# Nanobody replacements at the surface of a Sodalis Rho-binding antiterminator

The nanobody covers a surface of the Sodalis Rho-binding antiterminator that centres on an exposed strand and the basic loop following it. Beside the strand, a helix presents a tyrosine and acidic side chains.

Target sequence: MTMNEEYQPINCDDYDNLELACTRHWVLNLTLRNGETVTGAAREMLSRKRVEYLVIEQAGVSQDIRLDHIASFTHPELGTVVVSAE

Starting nanobody: QVQLVESGGGLVQAGGSLRLSCAASGLTDDLNGMAWFRRAPGKEREFVAAIRWVSGKTYYADSVKGRFTISRDHAKNTVSLQMNSLRPEDTAVYYCAAAEELSASLAPLPGLYDYWGQGTRVTVSA

Backbone model:
């Protein structure tokens, strides 16, 4: 169960790399701050109710992942990017 | 539930500058993005610039890149458009728009935006 917490914006360079991944339709390996891993195609950057999400798709199923729940993401073109606060 | 009021329009000579402002009031905590669109006489409404409220990420139409800058002020719930190196083809009514849910890929589309201001007129003379 993810804890209910106030959204913390991420560093703008980390944001830009996620947005690039969406533009390039890259498949990312994500490590979340709770230790879980998620692999999927980066589809979109979405904001609602003052929270920002990366939309990831795997096997035709989409999920919205809060940007501040991402500890790191990996793609061959980027290496591993460690996500930091704004 | 949200009201947008633009200001800062006027008459300016080519090469000059203007700063537009858009103040949001009402239930503004639901807004996640704001944008400027413009409509020149006889033309369809055209995307100018957008800003995501939380991240501050900006998007620009190619025709204004390098000349226009969109910015936000969290304390005043205001979005501004600094317009430099103005050209006669920038003449238009400029509209402020705001969205409750903002998708980055759809930011240039007017249909994304839930609220619109009444517009402020900018005239750039040769």
């Amino acid at each position: 169960m993810t804890m209910n917490e106030e959204y913390q914006p991420i560093n703008c360079d980390d944001y830009d790399n996620l947005e690039l991944a969406c533009t390039r339709h890259w498949v990312l390996n994500l490590t979340l701050r709770n230790g879980e891993t998620v692999t999927g195609a980066a589809r979109e950057m979405l904001s609602r109710k003052r929270v920002e999400y990366l939309v990831i798709e795997q096997a035709g199923v989409s999920q919205d992942i809060r940007l501040d729940h991402i500890a790191s993401f990996t793609h061959p073109e980027l290496g591993t990017v460690v996500v930091s606060a704004e | 539930q949200v009201q947008l009021v633009e200001s800062g329009g006027g008459l300016v000579q080519a090469g000059g500058s203007l700063r537009l402002s858009c103040a949001a009031s009402g239930l503004t905590d639901d807004l996640n993005g704001m944008a400027w669109f413009r409509r020149a006489p006889g033309k369809e409404r055209e995307f100018v610039a957008a800003i995501r409220w939380v991240s501050g990420k900006t998007y620009y139409a190619d025709s204004v890149k390098g000349r226009f800058t969109i910015s936000r002020d969290h304390a005043k719930n205001t979005v501004s458009l600094q317009m430099n190196s103005l050209r006669p083809e920038d003449t238009a009514v400029y509209y402020c728009a705001a969205a409750e849910e903002l998708s980055a890929s759809l930011a240039p589309l007017p249909g994304l935006y839930d609220y619109w201001g009444q517009g402020t007129r900018v005239t750039v003379s040769a």

In the starting complex, the binder's CDR1 meets the loop at target Arg50, CDR2 reaches toward the helix at target Tyr15, and CDR3 runs along the strand from target Glu44 to Arg48. Numbering is sequential along each chain and follows no antibody scheme. All structures and outcomes are computed predictions, without experimental confirmation. Each mutant is made from, and compared with, the best nanobody so far, called the parent.

## CDR1 and the basic loop

The first mutant changes asparagine 32 to histidine in CDR1. The asparagine rests against target Ser47, Arg48 and Lys49 and hydrogen bonds to the backbone of Arg50. For this mutant, the predicted interface with the target is worse. No reliable pose emerges, but a likely explanation is that the ring cannot reproduce the fit of the smaller amide.

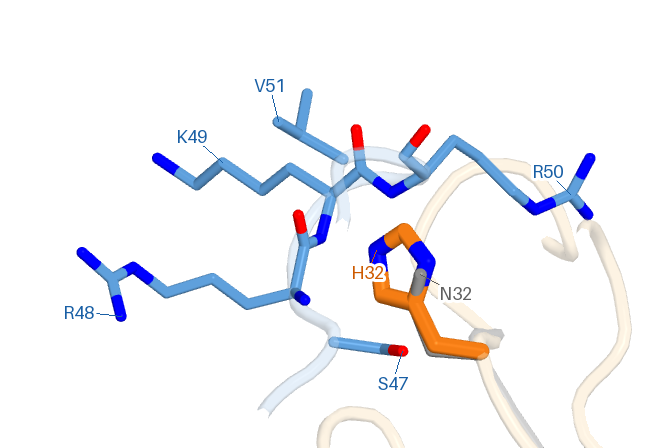
Asparagine 32 to histidine, overlaid on the parent's pose near target Ser47 to Val51, with the old side chain gray, the new one orange and target residues blue. Each close-up shows one of several predicted models, with close polar atoms joined by dashes; the description keeps to bonds found in a majority of the models.

The next mutant combines leucine 31 to aspartate in CDR1 with glutamate 100 to tyrosine in CDR3. The leucine's backbone hydrogen bonds to target Arg50, while the glutamate only grazes target Ser47, Arg48 and Lys49. When the pair is modelled, the complex is destabilized. Its geometry is uncertain, and the effect cannot be assigned to either replacement.

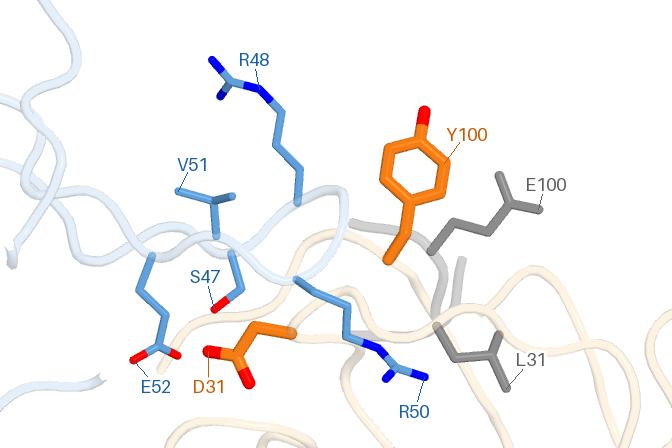
Leucine 31 to aspartate and glutamate 100 to tyrosine, overlaid on the parent's pose near target Ser47, Arg48 and Arg50.

Asparagine 32 to lysine comes together with serine 55 to tyrosine in CDR2. The asparagine holds the backbone of target Arg50, and the serine lies against target Tyr15. Compared with the parent, this mutant is predicted to bind more weakly. It has no dependable pose. Both new side chains are larger, and the lysine brings positive charge to a basic loop, so crowding or repulsion may contribute.

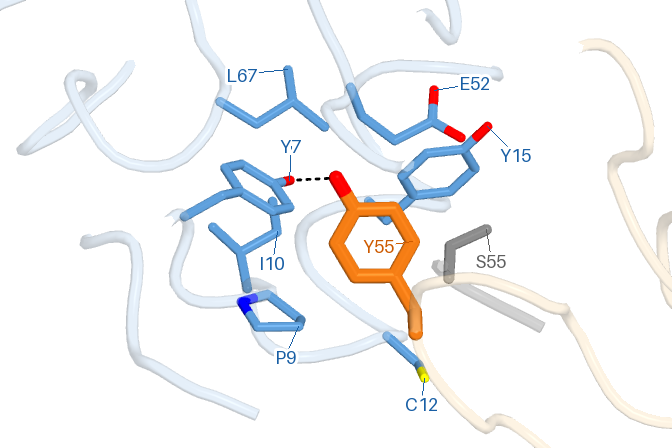
Serine 55 to tyrosine, shown with target Tyr7, Pro9, Tyr15 and Glu52.

## The acidic side chains and their neighbours

Tyrosine 59 to isoleucine in CDR2 is paired with serine 105 to arginine in CDR3. The tyrosine lies against target Glu19 and hydrogen bonds to it, while the serine bonds to target Glu44 through both backbone and side chain. For this double mutant, the computed interface is poorer. The new contacts are uncertain, although each replacement removes a hydroxyl that suits a carboxylate partner.

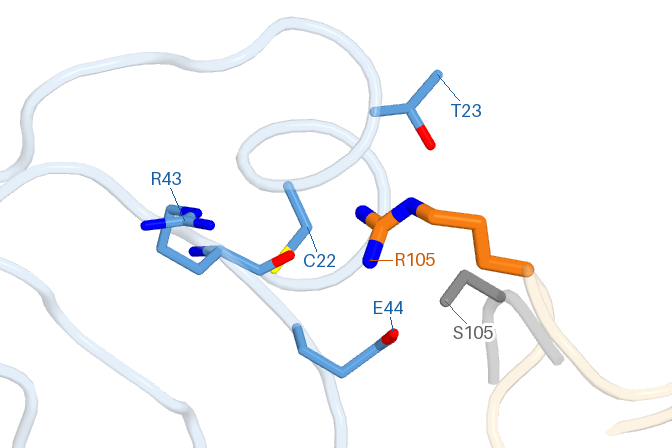
Serine 105 to arginine, overlaid on the parent's pose near target Cys22, Thr23, Arg43 and Glu44.

Another mutant carries lysine 57 to arginine in CDR2 and serine 105 to lysine. The original lysine contacts target Tyr15 and forms a salt bridge with Asp16, and the serine holds target Glu44. Modelling these replacements gives a less stable complex, with no trustworthy pose. Positive charge near target Glu44 may be a poor substitute for short hydrogen bonds, though the change at binder position 57 could also be responsible.

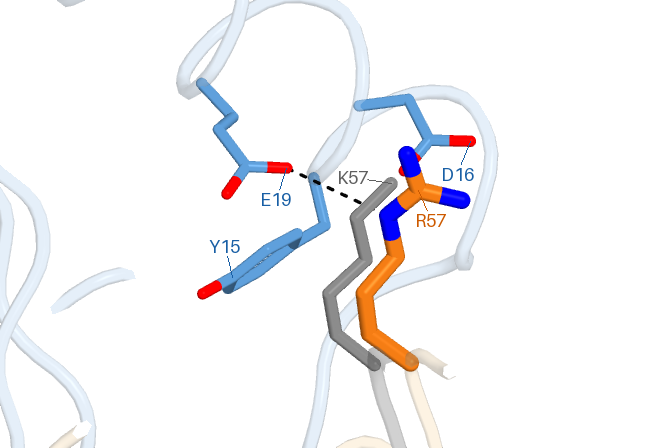
Lysine 57 to arginine, shown with target Tyr15, Asp16 and Glu19.

Valine 54 to serine alters a CDR2 residue nestled among target Tyr7, Arg50 and Glu52. Relative to the parent, the mutant is expected to bind more weakly. Its placement is unresolved, but serine probably covers the aromatic ring and the aliphatic stems of the charged residues less well than valine does.

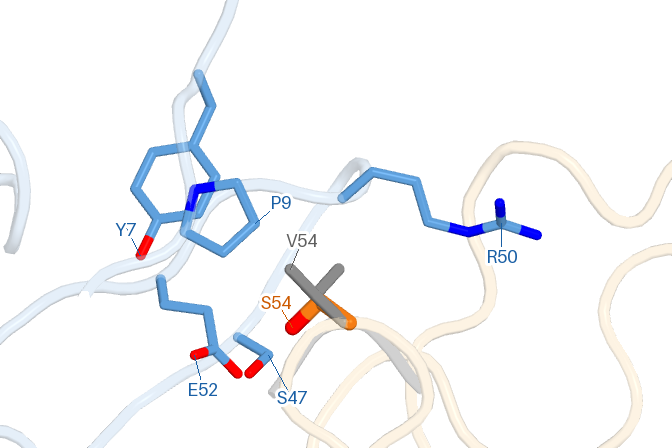
Valine 54 to serine, overlaid on the parent's pose near target Tyr7, Arg50 and Glu52.

## Around target Ser47

Leucine 102 to phenylalanine changes a CDR3 residue whose backbone pairs with that of target Ser47. For this mutant, the predicted interface is far better, and it becomes the parent. The backbone bond persists. Elsewhere, binder Arg52 loses its salt bridge to target Glu52, and binder Ser103 and Ala104 lose hydrogen bonds to target Glu44 and Met45, respectively. These contacts do not explain the gain; the ring may help to support the shape of CDR3.

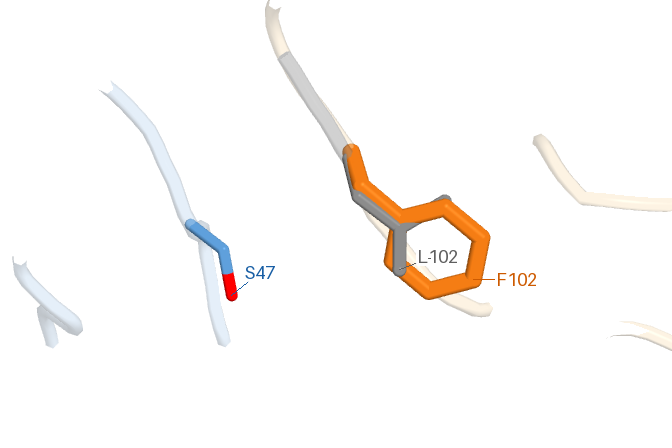
Leucine 102 to phenylalanine, shown with target Ser47.

On this parent, asparagine 32 to arginine replaces the amide that fits against target Ser47 through Arg50. When the replacement is modelled, the complex is strongly destabilized, and no reliable pose is found. As with histidine and lysine, a larger side chain probably fits poorly here, and the neighbouring basic residues may also repel it.

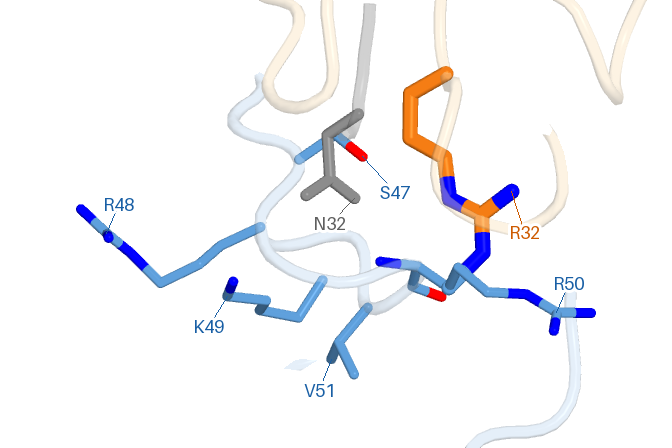
Asparagine 32 to arginine, shown with target Ser47 to Val51.

Phenylalanine 102 to histidine places a different ring on the residue paired with target Ser47. Against the parent, this mutant is predicted to bind far more weakly. Its contacts cannot be established, but the result suggests that a smaller, polar ring cannot stand in for a hydrophobic one.

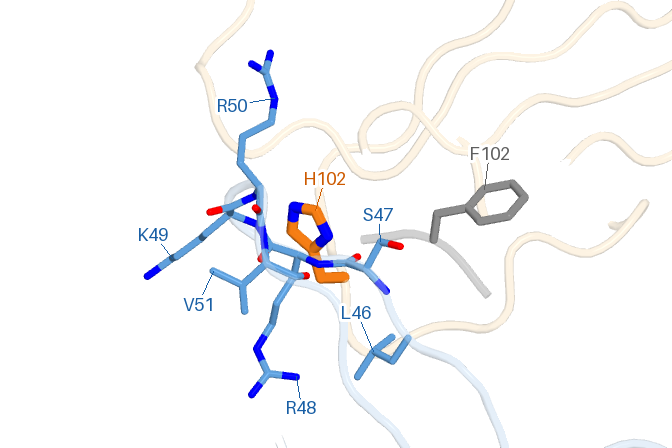
Phenylalanine 102 to histidine, overlaid on the parent's pose near target Leu46 to Val51.

## Between the helix and the strand

Arginine 52 to isoleucine changes a CDR2 residue that, in the starting complex, hydrogen bonds to target Tyr15, Ser47 and the Met45 backbone, and lies against Tyr15 and Met45. For this mutant, the computed interface is far better, and the replacement is carried forward.

The isoleucine only brushes target Tyr15, Ser47 and Glu52. However, binder Asn32 gains a hydrogen bond to the target Lys49 backbone, binder Ser55 meets target Pro9, and binder Lys57 gains a salt bridge to target Glu19. Binder Asp29 loses its backbone bond to target Arg50. A compact side chain may let the surrounding loops settle while avoiding the cost of burying a charge.

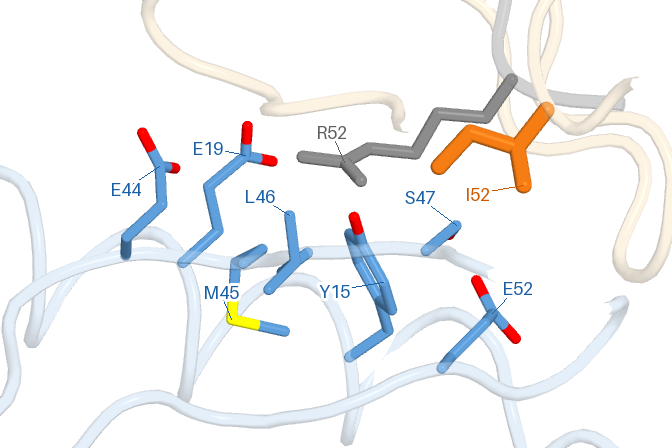
Arginine 52 to isoleucine, shown with target Tyr15, Met45, Ser47 and Glu52.

Tryptophan 53 to tyrosine alters the adjacent CDR2 residue, which lies against target Arg50. With this replacement, the modelled complex is less stable. Tyrosine keeps that contact and the backbone bond from binder Asp29 returns, but the links from binder Asn32 to the target Lys49 backbone and from binder Ser55 to target Pro9 disappear. The broader indole may be a better platform for the arginine.

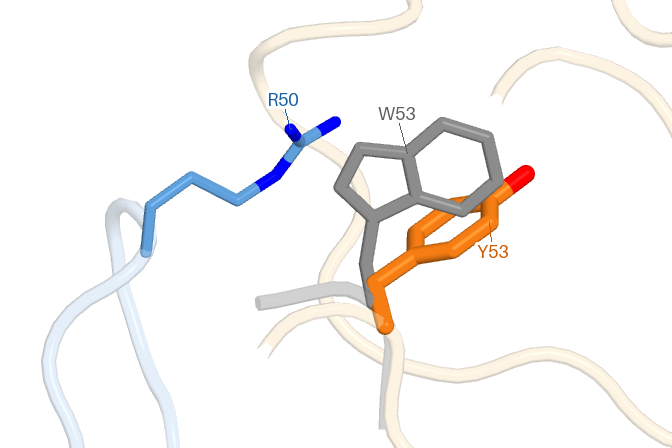
Tryptophan 53 to tyrosine, shown with target Arg50.

Tyrosine 59 to alanine is combined with serine 105 to threonine. In this parent, the tyrosine hydrogen bonds to target Tyr15 and Glu19, and the serine to target Glu44. Predicted binding is far weaker than the parent's. Alanine makes no persistent contact, and threonine touches Glu44 without hydrogen bonding. Among other shifts, binder Lys57 loses its salt bridge to target Glu19. Loss of polar anchoring is a plausible cause, although the two sites cannot be separated.

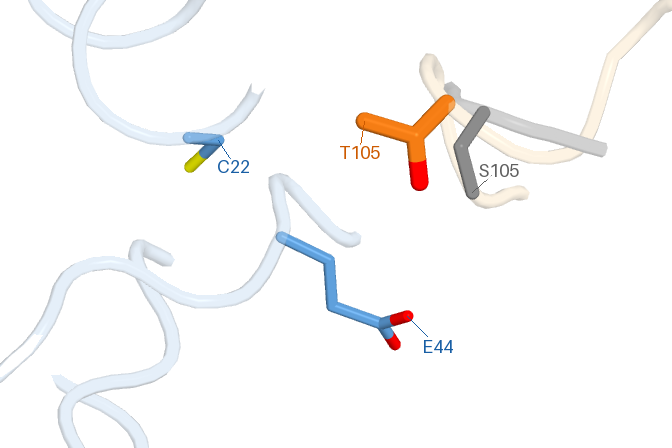
Serine 105 to threonine, shown with target Cys22 and Glu44.

Isoleucine 52 to methionine lengthens a side chain that lightly touches target Tyr15, Ser47 and Glu52. For this mutant, the predicted interface is far worse. Methionine reaches Tyr15, and binder Ser55 gains a backbone bond to target Glu52, but the binder loses packing against target Pro9 and Met45 and a bond to the Lys49 backbone. Like arginine, a long side chain here may keep neighbouring residues from seating well.

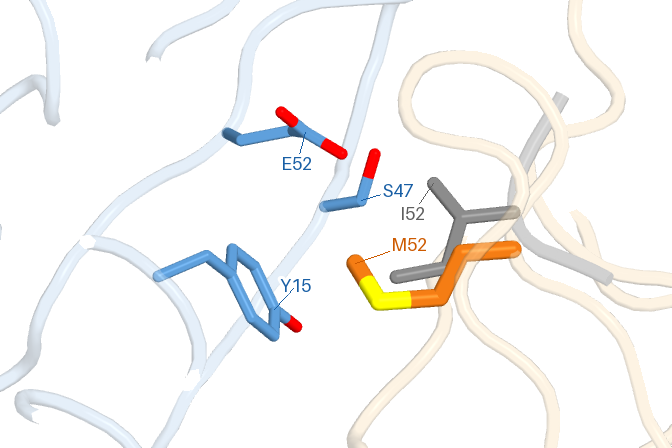
Isoleucine 52 to methionine, shown with target Tyr15, Ser47 and Glu52.

Phenylalanine 102 to glutamine puts an amide on the CDR3 residue that pairs with the target Ser47 backbone. When it is modelled, the complex is greatly destabilized. No pose is dependable, and the result agrees with an inferred preference for a nonpolar side chain at this position.

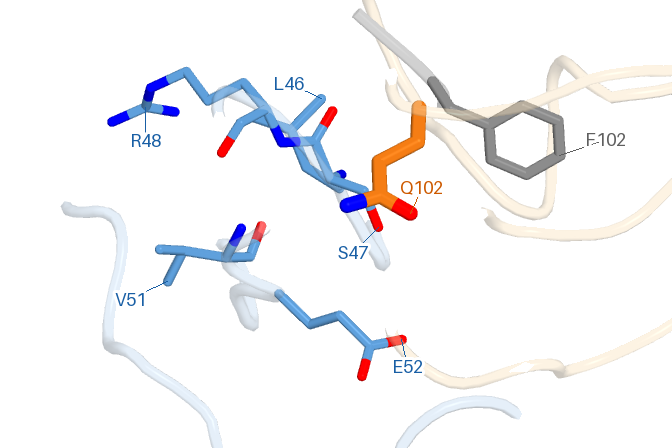
Phenylalanine 102 to glutamine, overlaid on the parent's pose near target Leu46, Ser47 and Arg48.

Isoleucine 52 to valine accompanies tyrosine 59 to phenylalanine. The isoleucine skims target Tyr15, Ser47 and Glu52, while the tyrosine hydrogen bonds to Tyr15 and Glu19. Set against the parent, the mutant is expected to bind less tightly. Valine keeps the same light contacts, phenylalanine only grazes the tyrosine's partners, and binder Glu101 leaves target Leu46. The missing hydroxyl is a plausible cause, but neither replacement is tested alone.

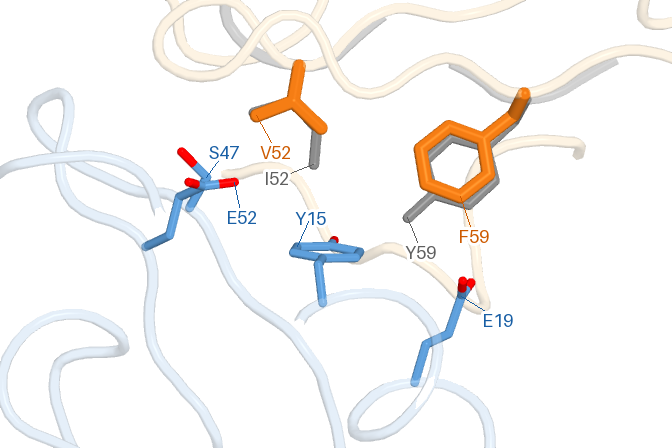
Isoleucine 52 to valine and tyrosine 59 to phenylalanine, shown with target Tyr15, Glu19, Ser47 and Glu52.

Serine 55 to arginine changes a residue that now touches target Pro9 and hydrogen bonds to Glu52. For this mutant, the computed interface is much worse. The arginine forms a salt bridge with target Glu52, bonds to the Ile10 backbone and lies against Tyr15. However, binder Val54, Tyr59 and Ala104 lose contacts with target Tyr7, Tyr15 and Met45, respectively. Accommodating the long side chain appears to cost more than its own contacts return.

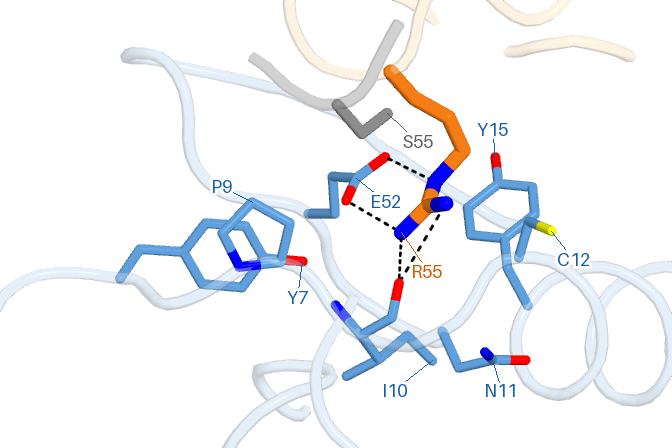
Serine 55 to arginine, shown with target Pro9, Ile10, Tyr15 and Glu52.

## CDR3 along the strand

Phenylalanine 102 to tyrosine adds a hydroxyl to the residue paired with target Ser47. Modelling this replacement gives a far less stable complex. The backbone pairing survives, and contact with target Pro9 passes from binder Ser55 to Val54. The binder gains a hydrogen bond to target Glu52 but loses those to Tyr15 and the Lys49 backbone. The hydroxyl's polarity or bulk may shift how the whole binder sits.

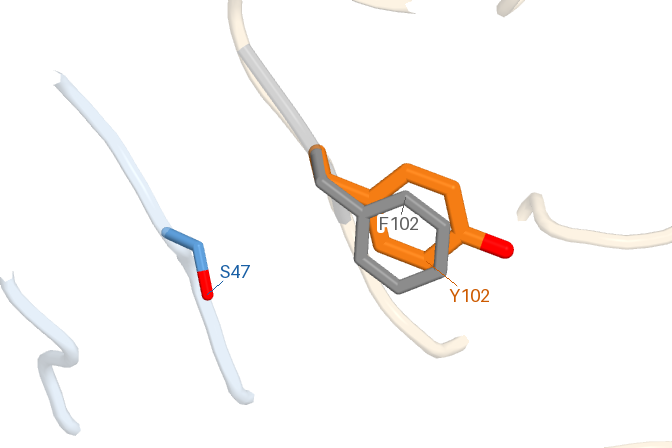
Phenylalanine 102 to tyrosine, shown with target Ser47.

Threonine 28 to tyrosine in CDR1 is combined with serine 103 to tryptophan in CDR3. The threonine's backbone bonds to target Arg50, and the serine touches and hydrogen bonds to target Glu44. Compared with the parent, this mutant is predicted to bind more tightly, and both replacements are kept. The tyrosine retains the backbone bond, while the tryptophan spreads over target Glu44 and Leu46. Binder Glu101 leaves that leucine, and binder Asp29 regains its bond to target Arg50. Broader coverage of the strand may help, but either replacement could account for the gain.

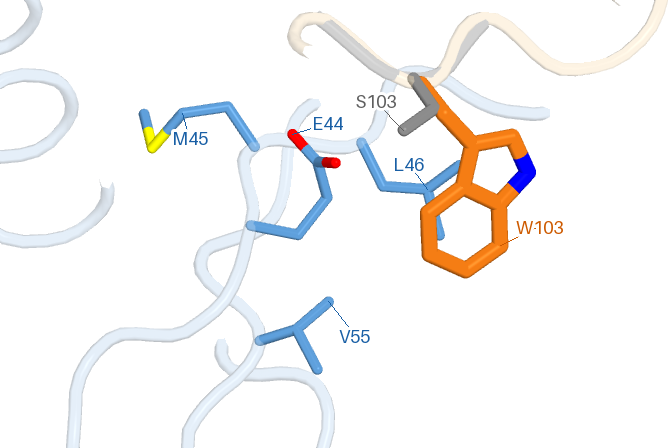
Serine 103 to tryptophan, shown with target Glu44, Met45, Leu46 and Val55.

## The whole interface

This last mutant is the best design overall, with a predicted interface far better than that of the starting nanobody. It carries threonine 28 to tyrosine, arginine 52 to isoleucine, leucine 102 to phenylalanine and serine 103 to tryptophan.

Final nanobody: QVQLVESGGGLVQAGGSLRLSCAASGLYDDLNGMAWFRRAPGKEREFVAAIIWVSGKTYYADSVKGRFTISRDHAKNTVSLQMNSLRPEDTAVYYCAAAEEFWASLAPLPGLYDYWGQGTRVTVSA

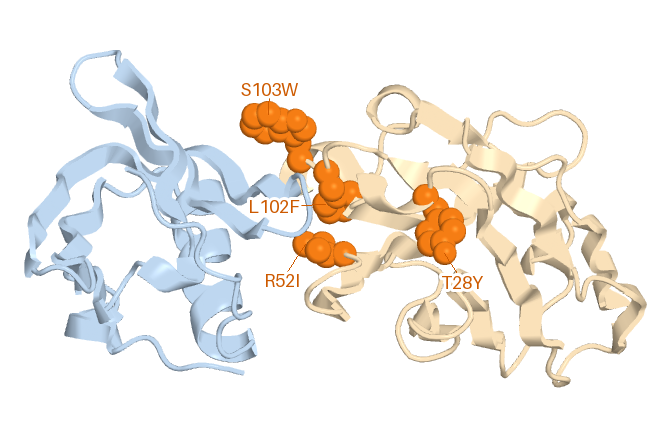
The final complex, with the target pale blue, the binder pale orange and the side chains that differ from the start as orange spheres.

Along the target strand, the predictions favor a CDR3 that pairs its backbone with target Met45 and Ser47 and carries phenylalanine at binder position 102. Leucine, histidine, glutamine and tyrosine all fare far worse there. At binder position 52, they favor compact, branched isoleucine over arginine or methionine, even though the longer residues touch more of the target.

At the basic loop, the predictions favor CDR1 backbone bonds to target Arg50, supported by the binder's small amide Asn32, broad aromatic Trp53 and nonpolar Val54. A small serine suits binder position 55. Evidence from paired replacements is less specific, but it supports keeping binder Lys57 and the hydroxyls of Tyr59 and Ser105 opposite the target's acidic side chains, and including binder Tyr28 and Trp103 together.

The changes to avoid, by these predictions, are larger or basic residues at binder position 32, long side chains at 52 and 55, and polar groups at 102. An added salt bridge or hydrogen bond is a poor guide on this surface if it displaces the contacts around it.